Engineer: The target is a cytosolic protein from Bacillaceae, or possibly one domain of it. Its site lies mostly across beta strands and their adjoining loops, and the binder is a 66-residue minibinder with two helices.

Target sequence: MGLKSTLIKLFGNHAETSDTPQDPALKTRYFKVNKDTAYDALYKLFQKKGYDIVAESKDHGEISANIRGKRKMFIVASVIMVQPFRTAIDLTVTVESSLPFDFGYRYRQIQNIYDELKQTLPYITD

Starting binder: MSKNKSKSSSFDAEDELEIAIEREKFEDNYERAREAGDIEGMKKAVREYRDFKEELYLRSFARKKQ

Predicted structure:
Amino acid sequence: MGLKSTLIKLFGNHAETSDTPQDPALKTRYFKVNKDTAYDALYKLFQKKGYDIVAESKDHGEISANIRGKRKMFIVASVIMVQPFRTAIDLTVTVESSLPFDFGYRYRQIQNIYDELKQTLPYITD
Amino acid sequence: MSKNKSKSSSFDAEDELEIAIEREKFEDNYERAREAGDIEGMKKAVREYRDFKEELYLRSFARKKQ
Repeated sequence: MGLKSTLIKLFGNHAETSDTPQDPALKTRYFKVNKDTAYDALYKLFQKKGYDIVAESKDHGEISANIRGKRKMFIVASVIMVQPFRTAIDLTVTVESSLPFDFGYRYRQIQNIYDELKQTLPYITD
Repeated sequence: MSKNKSKSSSFDAEDELEIAIEREKFEDNYERAREAGDIEGMKKAVREYRDFKEELYLRSFARKKQ
């Protein structure tokens, strides 16, 4: 029995952002701040939401956390400054479920995080 | 030595070795791209390490279901 076959069954509950996504809801958001400012806001947001932060590196712009609750999730956020005052925040969410019907839940978590970040960071709309 | 020390005790020795190798690979790839100003290379390194961490998470989940 292979771990990969179990993982394939679970990966149907995965969503990630990118610069050229097929679904516009998964487009990477950029903010008019430098890397450390974006990272700190994201870290504070994860703490405020009660996420169980399991890995973090400000130097490499990465935070990983377990999300507890009715639907357990694993989230990885990446912060990459592409130029001064232009910083990308990428999000990836994996839902702990054997059912493929969690697509909307993953999308909502991503949108909620970005919506809260937009309240504290200047969002770039271009 | 791992910056993930708060959770490293839930992984076996084979996983811990694999984590150390992948973290070093990630750091080397990221820093090489950053020094070259290669933003896409930085994104690729982050994405590859992210995919590895997600695989580790799912391995842990699969073990708990046993």

Analyst: Every structure and outcome here is computed from a predicted interface, not measured.

Engineer: Round one swaps Y57, on the binder's second helix, which lies against target F74 and E96 and hydrogen-bonds to the latter. Tighter or looser binding after Y57W?

Analyst: Tighter, by prediction, so this becomes the working design. The pose shifts, and the tryptophan hydrogen-bonds to target N66 while covering K72, M73, F74, T94, V95 and E96. Its larger ring probably spans these neighbouring strands better.

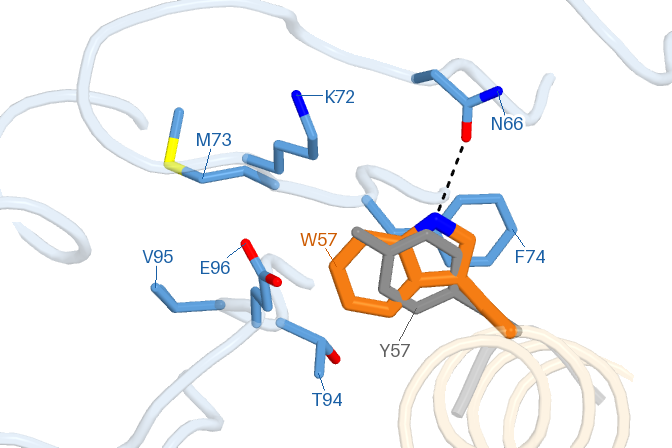
Y57W beside target N66, F74, T94 and E96, with the old side chain gray, the new one orange and target residues blue. Each close-up shows one of several predicted models, with close polar atoms joined by dashes; the discussion ignores those that don't recur across predictions.

Engineer: Binder K53 pairs with target E62 and hydrogen-bonds to S64, binder E54 bonds to target H14, and both touch F74. Would K53L/E54G hurt how this binder sticks?

Analyst: Yes, it's predicted to hurt, and both swaps are dropped. In a shifted pose, the leucine meets target F74 and V76, while the glycine only grazes F74 and T94. Giving up those polar bonds together may be the cost.

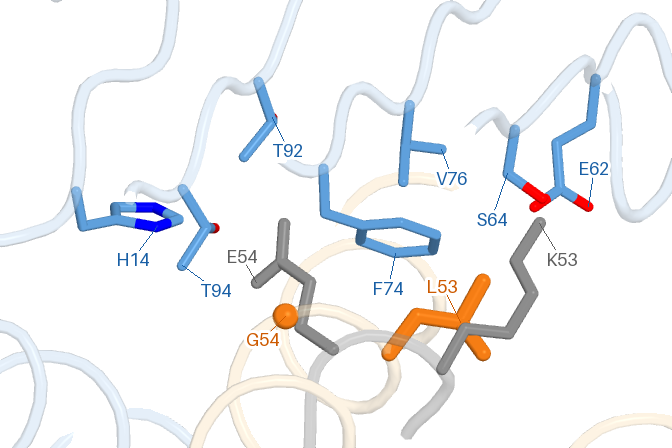
K53L/E54G near target H14, E62, S64 and F74.

Engineer: Binder K43 forms a salt bridge with target D19, bonds to target Y30 and touches I80. E54 still meets target H14 and F74. Does the K43R/E54V variant hold on more tightly?

Analyst: Seemingly yes, by a large predicted margin, and both are kept. Arginine retains the lysine's partners and adds a salt bridge to target D90, probably because its broad charged head can reach both aspartates. Valine rests against target F74 and T94. Either swap could contribute.

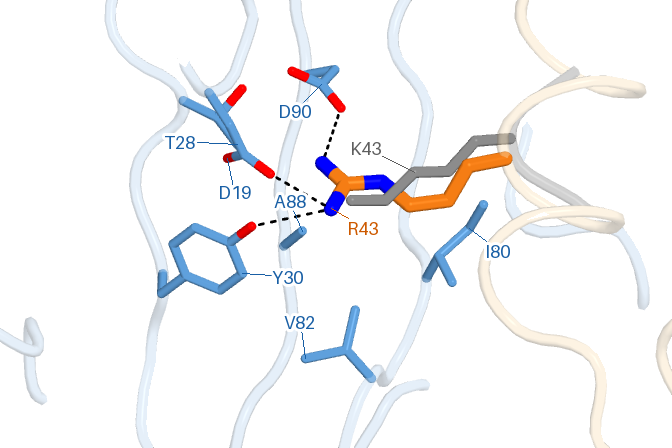
K43R among target D19, Y30, I80 and D90.

Engineer: In the binder's opening loop, K5 brushes target D52 and S8 has no lasting partner. Tighter or looser after K5E/S8D?

Analyst: Neither, really, in the prediction, so the working design stands. Neither acidic side chain settles on the target, which likely explains the indifference to charge.

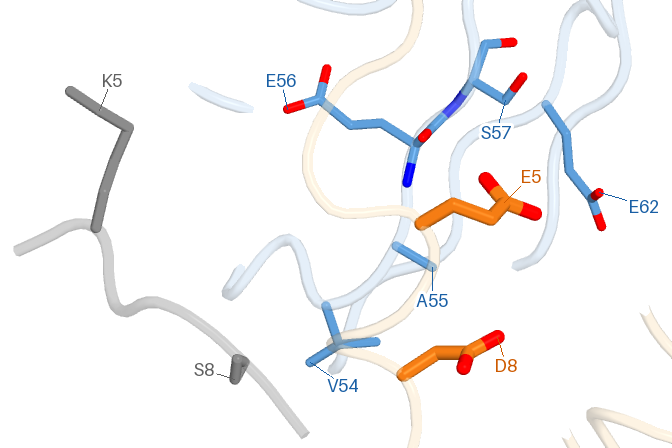
K5E/S8D near target V54, A55 and E56, with the old binder laid onto the new pose.

Engineer: On the second helix, V46 leans on target I80 and F61 on target E96. Would V46A/F61Q hurt?

Analyst: No, it's expected to help, actually, and both carry forward. Alanine only skims target S78 and I80, and glutamine skims K72 and E96. The binder resettles, bringing its own Y30 against target I80, E31 against target H60 and Y49 against target E62, though its R23 and R50 lose salt bridges. Less hydrophobic bulk may permit this seating.

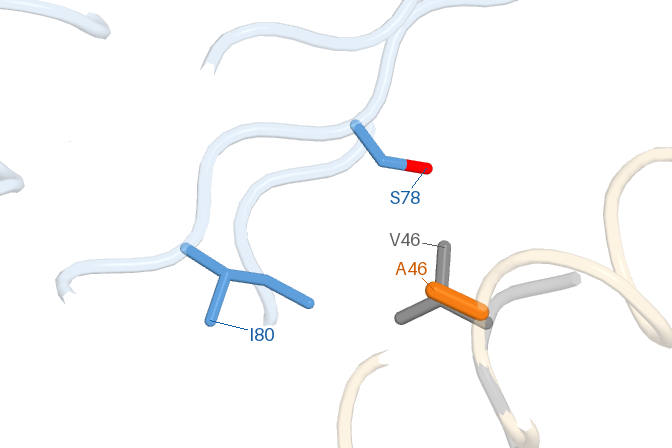
V46A beside target S78 and I80.

Engineer: Binder N4 has no stable contact, while R43 engages target D19, D90, Y30 and I80. Does N4M/R43M hold on more tightly?

Analyst: Seemingly not; its modelled grip loosens, and the pair is discarded. M4 hardly reaches target E56. M43 lies against target I80, V82 and A88 without the salt bridges or hydrogen bond, and the pose moves. Hydrophobic contact probably cannot replace charge pairing at this acidic spot.

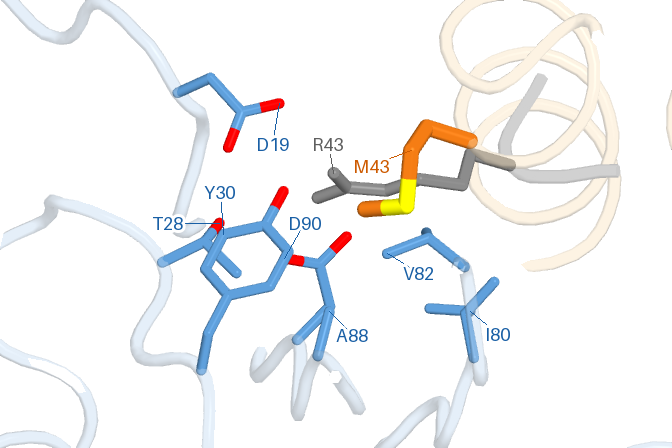
R43M among target D19, I80, V82, A88 and D90.

Engineer: Binder K5 now has no regular partner. Tighter or looser after K5L?

Analyst: Neither, by prediction, and it isn't kept. Leucine finds target V54 and A55, but contact from a presumably flexible loop may be worth little.

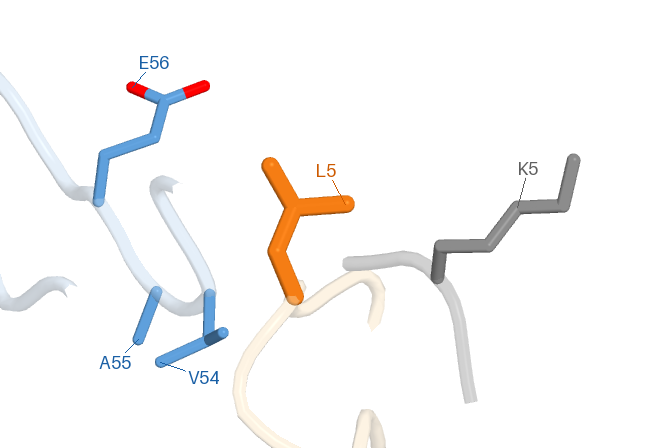
K5L near target V54, A55 and E56, with the old binder laid onto the new pose.

Engineer: Early in the second helix, I39 touches target V82. Would I39V hurt?

Analyst: No, the predictions show no real effect, and I39 stays. Valine still reaches V82, so the extra carbon appears dispensable.

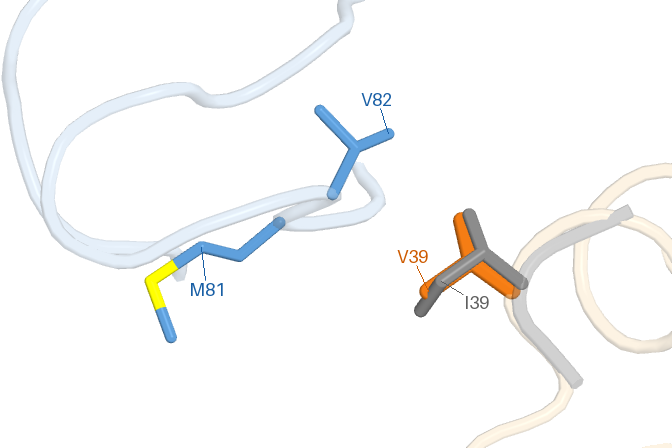
I39V beside target M81 and V82.

Engineer: Binder S6 makes no lasting contact, and K53 now pairs with target E62 and touches V76. Does S6P/K53L hold on more tightly?

Analyst: Seemingly not; its computed grip stays similar, so neither is adopted. Proline finds no partner, and leucine meets target F74 and V76, perhaps offsetting the lost salt bridge. The setback in round two may therefore depend on the accompanying swap or that earlier design.

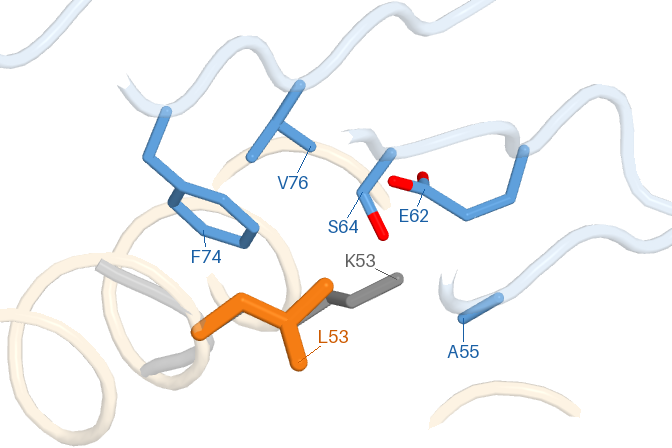
K53L near target E62, S64, F74 and V76.

Engineer: Binder L58, late in the second helix, sits against target I8 and T94. Tighter or looser after L58Y?

Analyst: Neither, really, as modelled, and leucine remains. Tyrosine replaces that packing with a hydrogen bond to target T94, apparently an even trade.

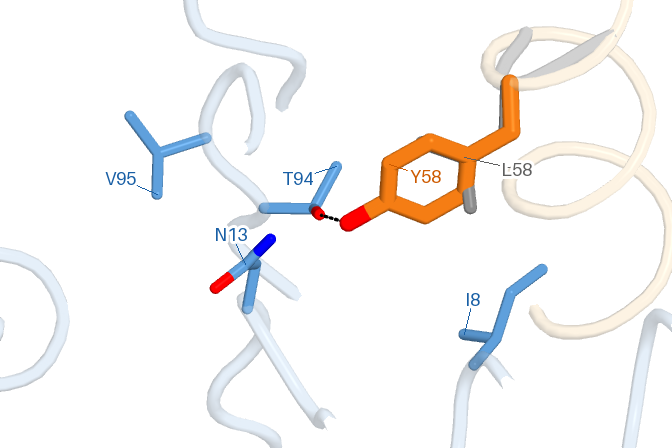
L58Y near target I8, N13 and T94.

Engineer: Binder M1 has no fixed partner, but mid-helix R50 lies on target V76 and S78 and hydrogen-bonds to S78 and T92. Would M1A/R50A hurt?

Analyst: No, little effect is predicted, and the working design is unchanged. A1 stays free, and A50 keeps only target V76. Binder R47 picks up a salt bridge to target E16 and a bond to the backbone of T17, which may compensate.

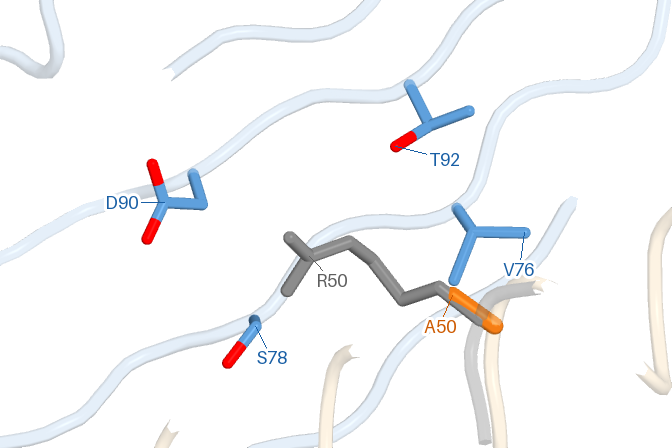
R50A beside target V76, S78, D90 and T92.

Engineer: At that same unengaged tip of the binder, does M1R hold on more tightly?

Analyst: Seemingly not; the predicted grip is similar, so it is set aside. Arginine finds no steady partner either.

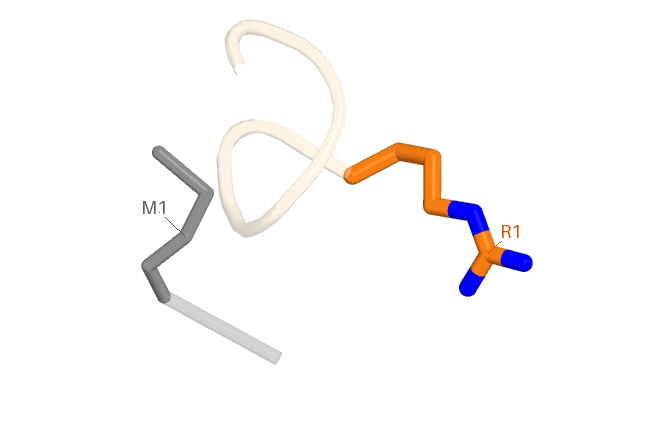
M1R, with the old binder laid onto the new pose and no target residue near enough to draw.

Engineer: Binder I39 rests on target V82, and Q61 grazes target K72 and E96. Tighter or looser after I39A/Q61V?

Analyst: Neither, by prediction, and both are left out. Alanine still touches target V82, and valine meets target E96. Binder R43 gains contacts while E31 and Y49 lose some, possibly cancelling out.

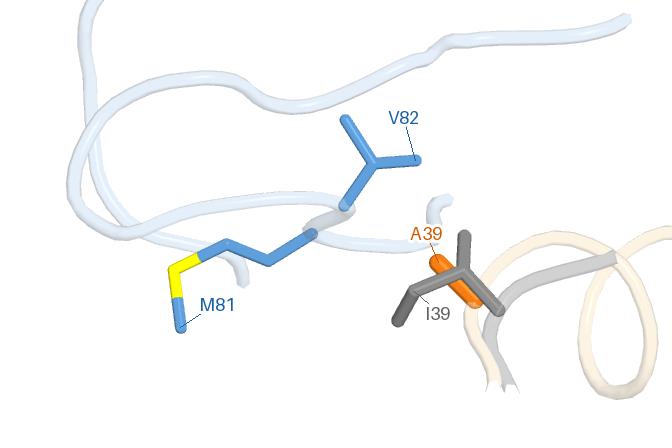
I39A beside target M81 and V82.

Engineer: Binder K3 touches target I53, and A46 skims target S78 and I80. Binder D51 pairs with target K9 but sits near the like-charged E16, while L58 meets target I8 and T94. Would K3G/A46R/D51E/L58Y hurt?

Analyst: Yes, it's predicted to hurt badly, and none is kept. G3 and E51 lose touch with the target, Y58 lies on target T94, and R46 presses against target S78 and I80. The pose shifts, and binder Y30 and E31 let go of target H60. Arginine may be too bulky at 46, though only L58Y has a separate, neutral result.

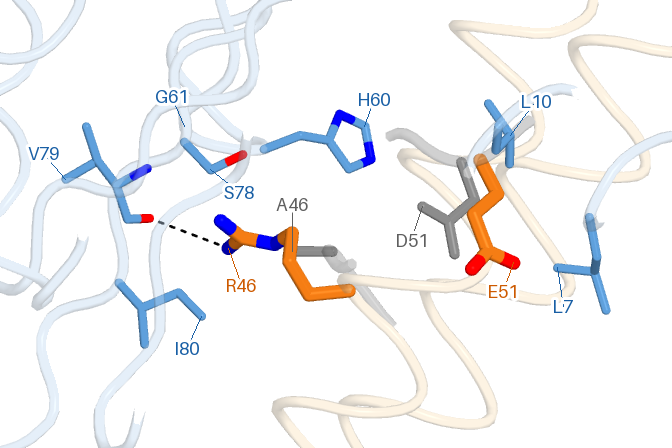
A46R/D51E with target L7, H60, S78 and I80.

Engineer: Binder S6 is still free, and first-helix E31 touches and bonds to target H60. D51 remains near target K9 and E16, and V54 contacts target H14 and T94. Does S6P/E31D/D51R/V54G hold on more tightly?

Analyst: Seemingly yes, in the prediction, and all four join the working design. P6 stays free, D31 keeps the hydrogen bond, and R51 forms a salt bridge with target E16. G54 scarcely meets the target, but binder E55 gains a bond to target H14, and R50 settles against target A77 and T92. Turning repulsion into attraction at E16 is a plausible reason, though no swap is isolated.

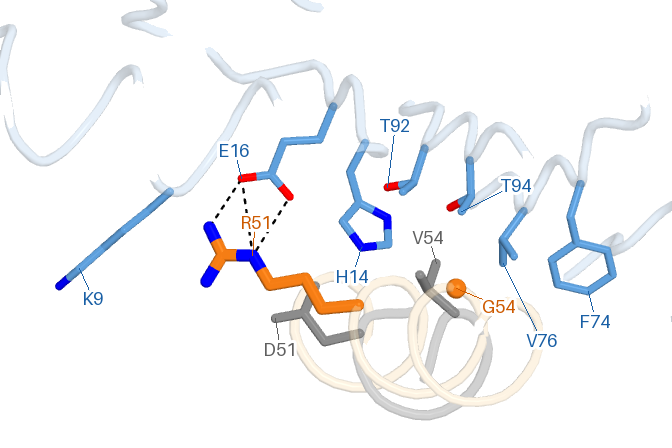
D51R/V54G near target K9, H14, E16 and T94.

Engineer: Binder S60, on the second helix, has no steady partner. Tighter or looser after S60D?

Analyst: Neither, really, as computed, so serine stays. Aspartate is also unengaged. Binder R23 gains a salt bridge to target E62 while D31 nears the like-charged target D59, changes that may balance.

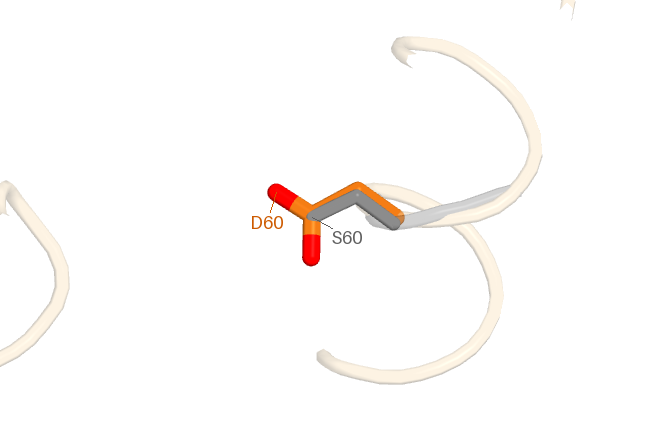
S60D, with no target residue near enough to draw.

Engineer: Which design comes out best overall?

Analyst: The one carrying S6P/E31D/K43R/V46A/D51R/E54G/Y57W/F61Q. It is predicted to bind far better than the start, with a confidently modelled interface.

Final binder: MSKNKPKSSSFDAEDELEIAIEREKFEDNYDRAREAGDIEGMRKAAREYRRFKGELWLRSQARKKQ

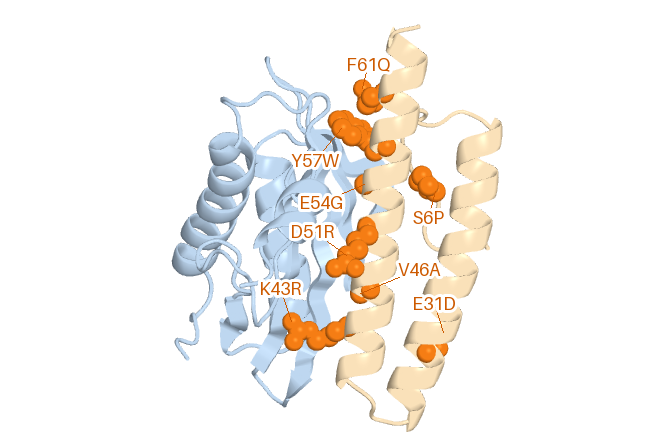
The final complex, with the target pale blue, the binder pale orange and side chains that differ from the start as orange spheres.

Engineer: What does this target want from a binder?

Analyst: The predictions favor a helix laid across its strands, with arginine at 43 reaching target D19 and D90, and tryptophan at 57 covering the patch around target F74 and E96. A positive residue at 51 appears to suit target E16. The other helix meets target H60 through binder Y30 and a hydrogen-bonding residue at 31.

Binder R50, K53 and L58 line the interface but tolerate the replacements tried, as does I39. Position 54 can be valine or glycine in suitable company, and swaps confined to the opening loop make little predicted difference. The likeliest things to avoid, both inferred from combined swaps, are losing the positive charge at 43 and putting a bulky, charged side chain at 46, where alanine fits.